# Substitutions in a nanobody against uroporphyrinogen-III C-methyltransferase

The target is uroporphyrinogen-III C-methyltransferase from Bacteroidota: MNKNQTPWVSLVGAGPGDIELISVKGLNRLKKANVVLYDALVNEELLTFAPTAKKIFVGKRLGFKAYEQDQINQLLVNSANEFGYVVRLKGGDPFVFGRGMEEVGFVQLHGIPVEVIPGISSSISVPALANIPVTHRGLSNSFLVISATLADGSLNPELKEVVSLNATIIILMGLSQIEKIMEVFLENFKPELPAAIVCNGSLPDQEVLTGTVATISGLYREARISGPGVIVIGEVVAFANEFCGVLTESGCIS

The starting nanobody, numbered sequentially rather than by an antibody scheme: QVQLVESGGGLVQPGGSLRLSCAASGFTFSSYLMNWYRQVPGQGLEWVTSIGLNGNTNYADSVKGRFTVSRDNPKSTVSLQMNSLKPEDTGVYYCMANSYRDPDDGHWGQGTQVTVSS

Structure prediction before any mutation:
Amino acid sequence: MNKNQTPWVSLVGAGPGDIELISVKGLNRLKKANVVLYDALVNEELLTFAPTAKKIFVGKRLGFKAYEQDQINQLLVNSANEFGYVVRLKGGDPFVFGRGMEEVGFVQLHGIPVEVIPGISSSISVPALANIPVTHRGLSNSFLVISATLADGSLNPELKEVVSLNATIIILMGLSQIEKIMEVFLENFKPELPAAIVCNGSLPDQEVLTGTVATISGLYREARISGPGVIVIGEVVAFANEFCGVLTESGCIS
Amino acid sequence: QVQLVESGGGLVQPGGSLRLSCAASGFTFSSYLMNWYRQVPGQGLEWVTSIGLNGNTNYADSVKGRFTVSRDNPKSTVSLQMNSLKPEDTGVYYCMANSYRDPDDGHWGQGTQVTVSS
């Protein structure tokens, strides 16, 4: 039973979707919440761990956004002042493309204690769950995580710099622009570079597409997969077919 | 041993003022969130105000603009200036310290009675 009336906010990383991939500390905080604010990337089954808490959806669905970021920030403060202990449940990790520091700063300015509990970013966990290591000796000694889409919806111009790296490239928020992304790699003479798309990572409907820079956009279009996904580009993608949990015509190697 | 001792309570007429003080010992005062709670007759505990280690303050809507919390880290004291007091402010006022480690953990004082009555 949570009796804490002191305004207090915890930003909790929910991980990639599988409820068992939330941290122990994150789960312990979630269970104590009087209010839970959650976005669309959060598996709603996590909310069952806070059955008496008020639940407020603050994400975007079907292109519709119920709240702008400044409204989310104010709602955190108002909820803490009215209800005491608030959990802000964020998909993945709060500091990986989640605007978590903006929320922390705003809450702190209102004299409300705030903490951040890390979560497993989809940028590393989703490839791993498709048997794609983000690094591997002899193939890639580094990886880079980049958002394909800027705040205004335009393609991130840094993609042109990224194609020259000998690193595993992990692209978030890129599926709507998959063809433009692959054009950047094609313009740099990399049509055969292995590429994968992992949709709904860590969830029962996880789907893995593997191909190359030249082929992956067509495969994605034909597959008609819905849901969020991570794009992985690099030689490490070859491991997906050898050790995958997803059956192909050739079968999986375990 | 951790101790919090409140003082400054008393009887006051509506519209009057009181200043509460809380003297702390047995912990590193400057690193703790300091809080005032009150027990209003016939109701449960009610959060009143907090002051953080940075000096940032927060107030319940019912006291905002009338109450001012402050802390003196060298003297290990937190104070509550209560102005424009109302009969609804009557209660036992408690000082509470929280280390920031767990929202549920707090060290509580014994309380001081505030009575607002004509």

All structures and binding effects described here are computed predictions, not measurements.

(1) Y100→D, in the binder's CDR3, lowers predicted affinity relative to the starting design, which remains the reference. The tyrosine lies against target W8 and P113, whereas aspartate finds no lasting partner. A short, charged side chain is probably a poor replacement for a ring on this nonpolar surface.

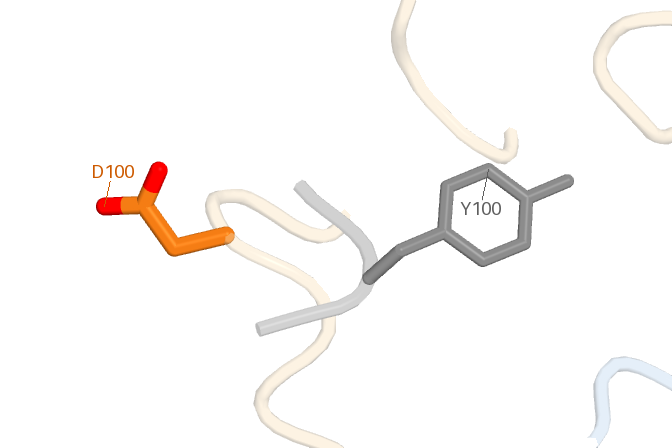
Y100→D, with the old side chain gray and the new one orange; target residues, blue in other close-ups, are too distant to be drawn. Here and below, any dashes link polar atoms that lie close in one sampled model; the text goes by what most predictions agree on, which may be fewer bonds.

(2) G52→L, in CDR2, raises predicted affinity, and this mutant becomes the reference. Glycine makes no steady contact, but leucine rests against target Q108, G111, I112 and P113, where a helix gives way to a loop. Covering this patch with a hydrophobic side chain apparently outweighs the loss of contacts between target Q5 and the binder's framework residues Y37, L45 and W47.

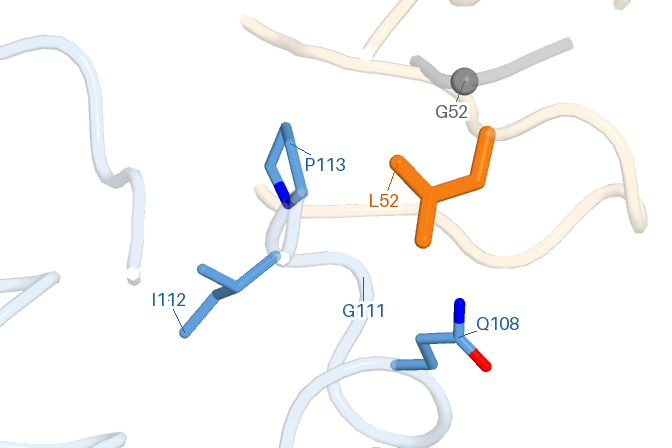
G52→L beside target Q108, G111, I112 and P113.

(3) N98→S/D104→Q, both in CDR3, gives much lower predicted affinity. In the reference, binder N98 leans on target W8, and binder D104 forms a salt bridge with target K32. Serine has less reach and glutamine has no charge, so either could be responsible, but the mutant cannot be placed reliably on the target.

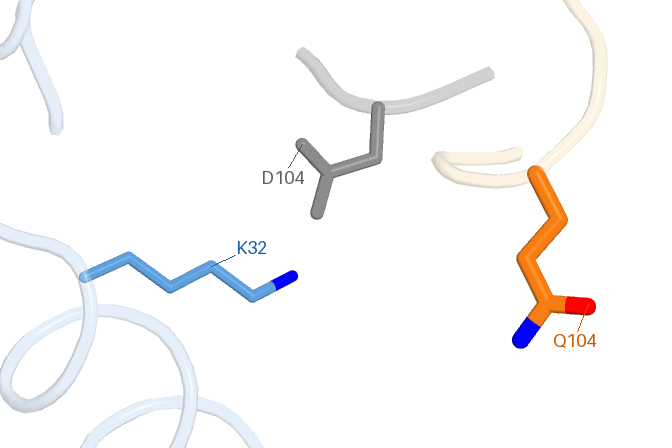
D104→Q with target K32.

(4) With L33→I in CDR1, predicted affinity falls far below the reference. Leucine touches target W8 and P113; with isoleucine, the binding arrangement is uncertain. The two are equal in size and both hydrophobic, which points to shape: isoleucine branches closer to the backbone and may fit less well against these rings.

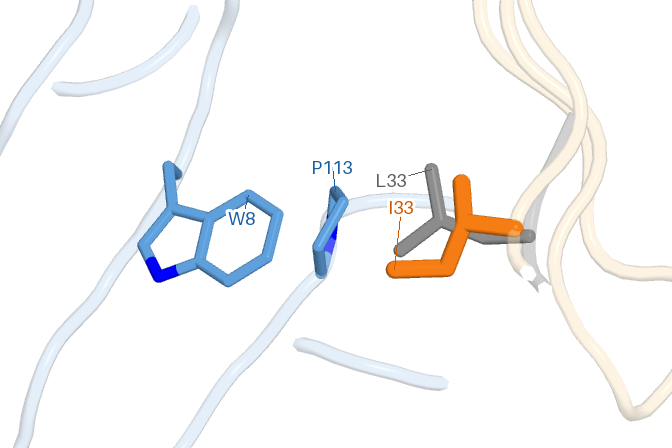
L33→I near target W8 and P113.

(5) The CDR3 mutant N98→A/Y100→F has sharply lower predicted affinity and no well-defined complex. Alanine removes the amide from a side chain that meets target W8. Phenylalanine removes the hydroxyl from a tyrosine that now only grazes target W8, V114 and E115. Both changes trade away polar groups, and their effects cannot be separated.

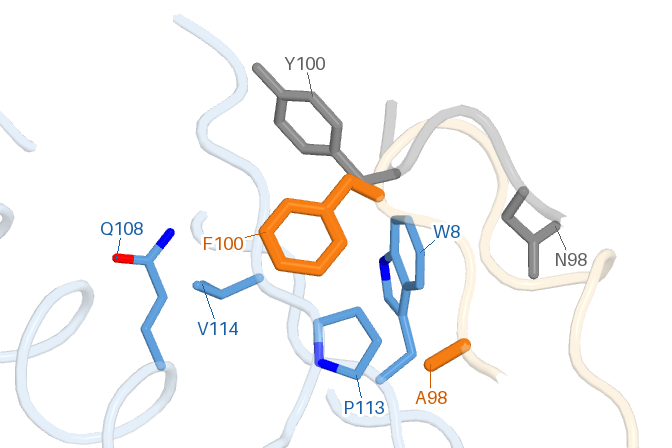
N98→A/Y100→F with target W8, Q108, P113 and V114.

(6) N98→Q on its own makes predicted affinity much lower. Asparagine sits against target W8, and glutamine offers the same amide on a chain one methylene longer. The extra length may be awkward in the loop as it stands, although the mutant's placement is too uncertain to show this.

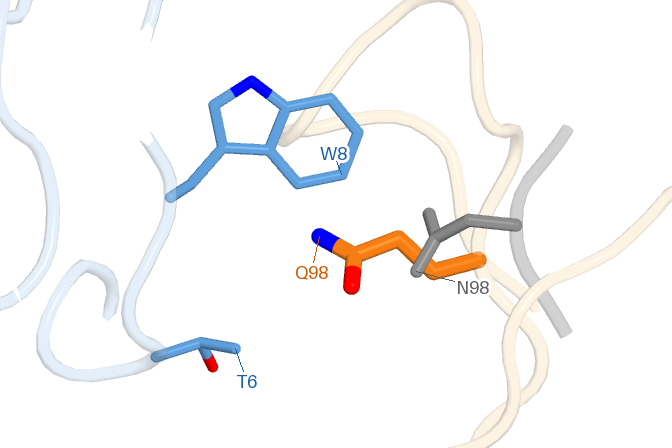
N98→Q near target T6 and W8.

(7) N58→Y, in CDR2, brings a large drop in predicted affinity. Asparagine hydrogen-bonds to target N81 and lies against target G111, while the mutant has no dependable bound position. A bulky ring would plausibly lose that bond and crowd the target's backbone at the glycine.

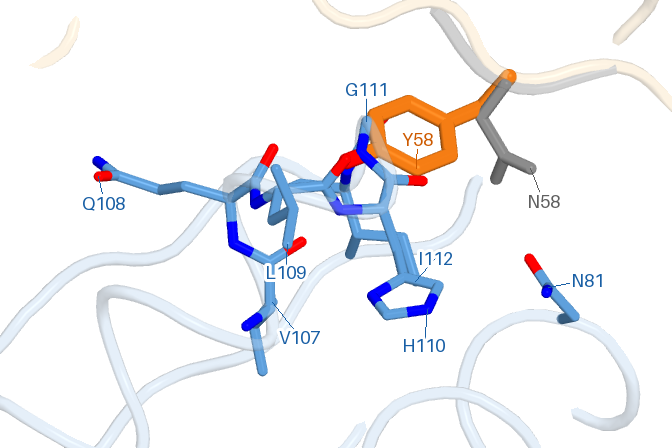
N58→Y with target N81 and the stretch from V107 to I112.

(8) For N98→Q/S99→T, in CDR3, predicted affinity is higher, and both substitutions join L52 in the reference. Glutamine keeps the contact with target W8, and threonine brushes the same residue where serine had no steady partner; binder L33 loses its hold on W8. Comparison with mutant 6 shows that T99 makes the difference when Q98 is present. Its light contact hardly explains this, so the branched threonine may act by shaping the loop to accommodate glutamine.

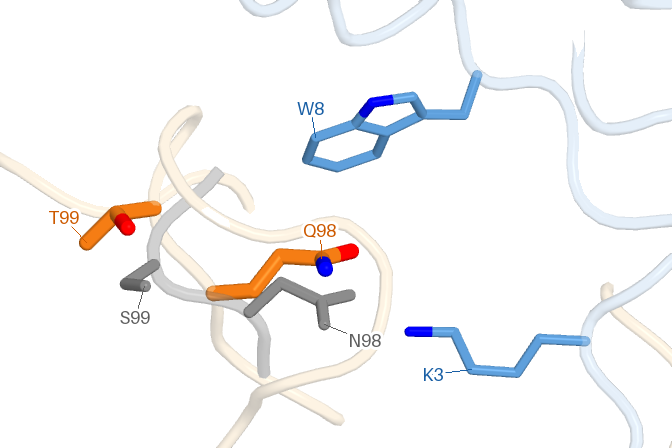
N98→Q/S99→T beside target K3 and W8.

(9) N54→S, in CDR2, leaves predicted affinity essentially unchanged, and the reference keeps asparagine. That side chain only skims target Q108, and serine makes no persistent contact. So marginal an interaction seems to contribute little.

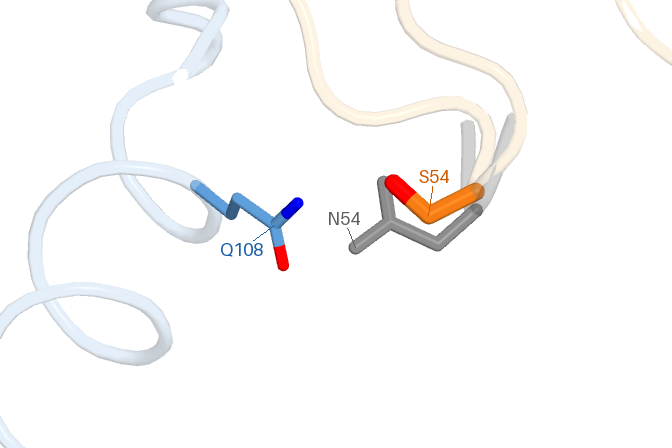
N54→S near target Q108.

(10) L52→E lowers predicted affinity greatly. The CDR2 leucine covers target Q108, G111, I112 and P113, but with glutamate no clear binding mode emerges. None of these target residues offers a positive charge, so burying a carboxylate here would probably cost hydration with little in return.

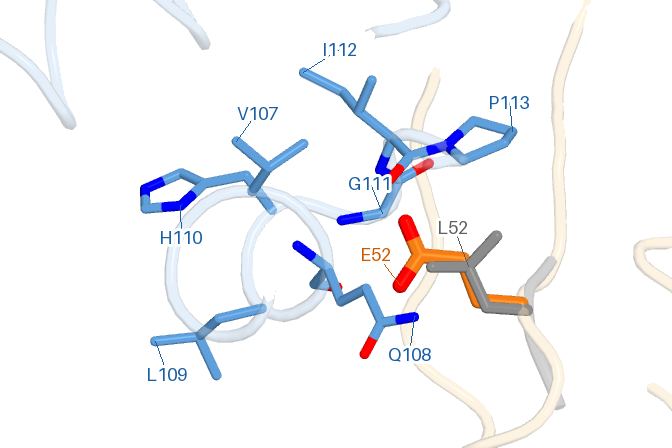
L52→E with the target segment from V107 to P113.

(11) After P103→S in CDR3, predicted affinity is far lower. Proline nestles against target W8, R29 and Y85, and its backbone hydrogen-bonds to target K3; the serine mutant's contacts cannot be assigned with confidence. Losing the ring likely removes both a nonpolar surface and a restraint on the loop's shape.

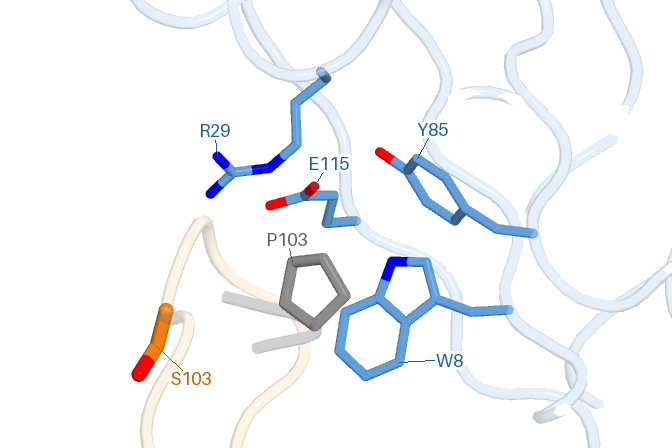
P103→S among target W8, R29, Y85 and E115.

(12) Q98→W yields a mutant of much lower predicted affinity. Glutamine lies against target W8, and although two tryptophans can stack in principle, no convincing complex results. The indole may simply be too large for this CDR3 position.

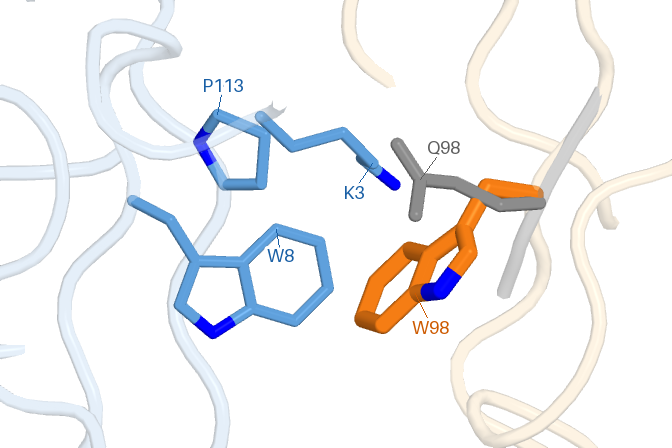
Q98→W with target K3, W8 and P113.

(13) P103→K/D105→P, in CDR3, sends predicted affinity steeply down and leaves the binder's orientation unresolved. Lysine replaces the ring that meets target W8, R29 and Y85, and could bring positive charge near that arginine. Binder D105 makes only glancing contact with target K3, but proline there would constrain the backbone. Given mutant 11, losing P103 may be explanation enough, though neither substitution is tested alone.

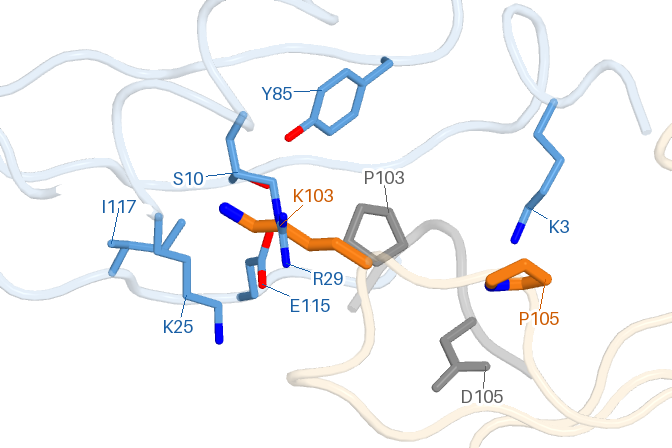
P103→K/D105→P with target residues including K3, K25, R29, Y85 and E115.

(14) N58→S/D102→N, spanning CDR2 and CDR3, is far lower in predicted affinity than the reference. Binder N58 hydrogen-bonds to target N81 and touches G111, while binder D102 forms a salt bridge with target R29. Serine may be too short for the hydrogen bond, and neutral asparagine cannot form the bridge. The mutant's geometry is uncertain, and each substitution's share of the loss is unknown.

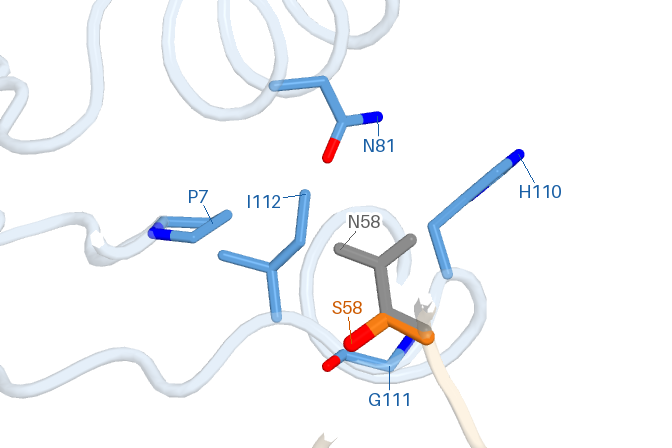
N58→S with target P7, N81, H110, G111 and I112.

(15) R101→H, in CDR3, gives higher predicted affinity and is carried into the reference. Both residues hydrogen-bond to target R29 through their backbone, so the contacts do not explain the gain. One possibility is that a mostly neutral histidine is better tolerated than arginine near the target's positively charged R29 and K32.

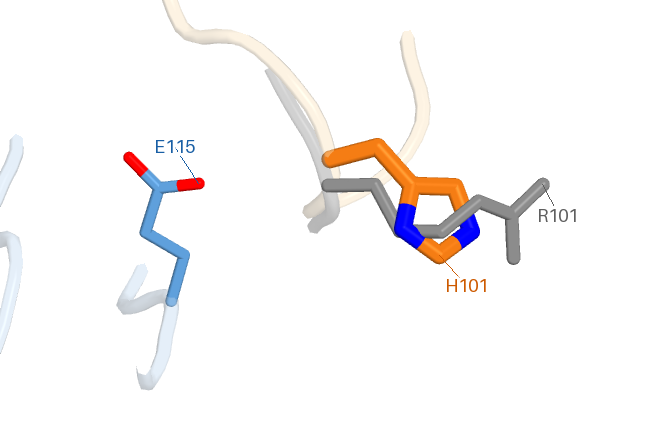
R101→H near target E115.

The best design overall carries G52→L/N98→Q/S99→T/R101→H. Its predicted affinity is much higher than that of the starting nanobody, and its interface is modelled with confidence.

Its sequence is: QVQLVESGGGLVQPGGSLRLSCAASGFTFSSYLMNWYRQVPGQGLEWVTSILLNGNTNYADSVKGRFTVSRDNPKSTVSLQMNSLKPEDTGVYYCMAQTYHDPDDGHWGQGTQVTVSS

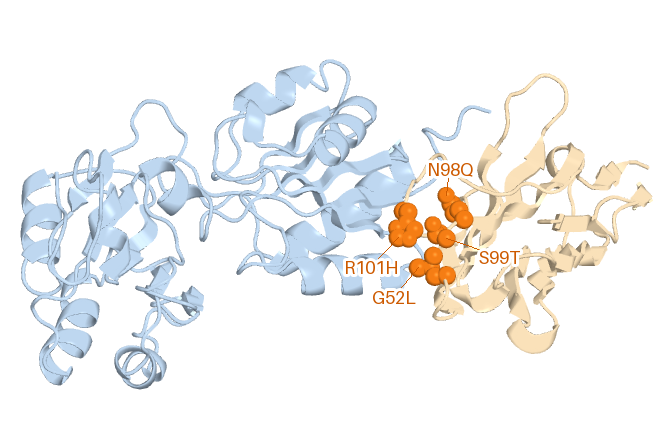
The final complex, with the target pale blue, the binder pale orange and the side chains that differ from the start as orange spheres.

The predictions favor a binder that covers target W8 and the Q108 to P113 stretch with closely fitting side chains. On the binder, that means leucine at 33 and 52, tyrosine at 100, proline at 103, and glutamine at 98 provided that threonine is at 99. Binder framework residues Y37, W47 and W108 meet the target's N-terminal segment, though their importance is untested.

Around this core, the favored design keeps polar partners: binder N56 and N58 hydrogen-bond to the backbone of target Q108 and to N81, respectively, and binder D102 and D104 pair with target R29 and K32. Support for the two acids is less direct, since each is altered only in a double mutant. Histidine is preferred to arginine at binder position 101, while 54 accepts asparagine or serine.

The predictions disfavor negative charge at binder positions 52 and 100, large aromatic rings at 58 and 98, and replacement of P103. Even conservative changes, such as L33→I or N98→Q without T99, can greatly lower predicted affinity.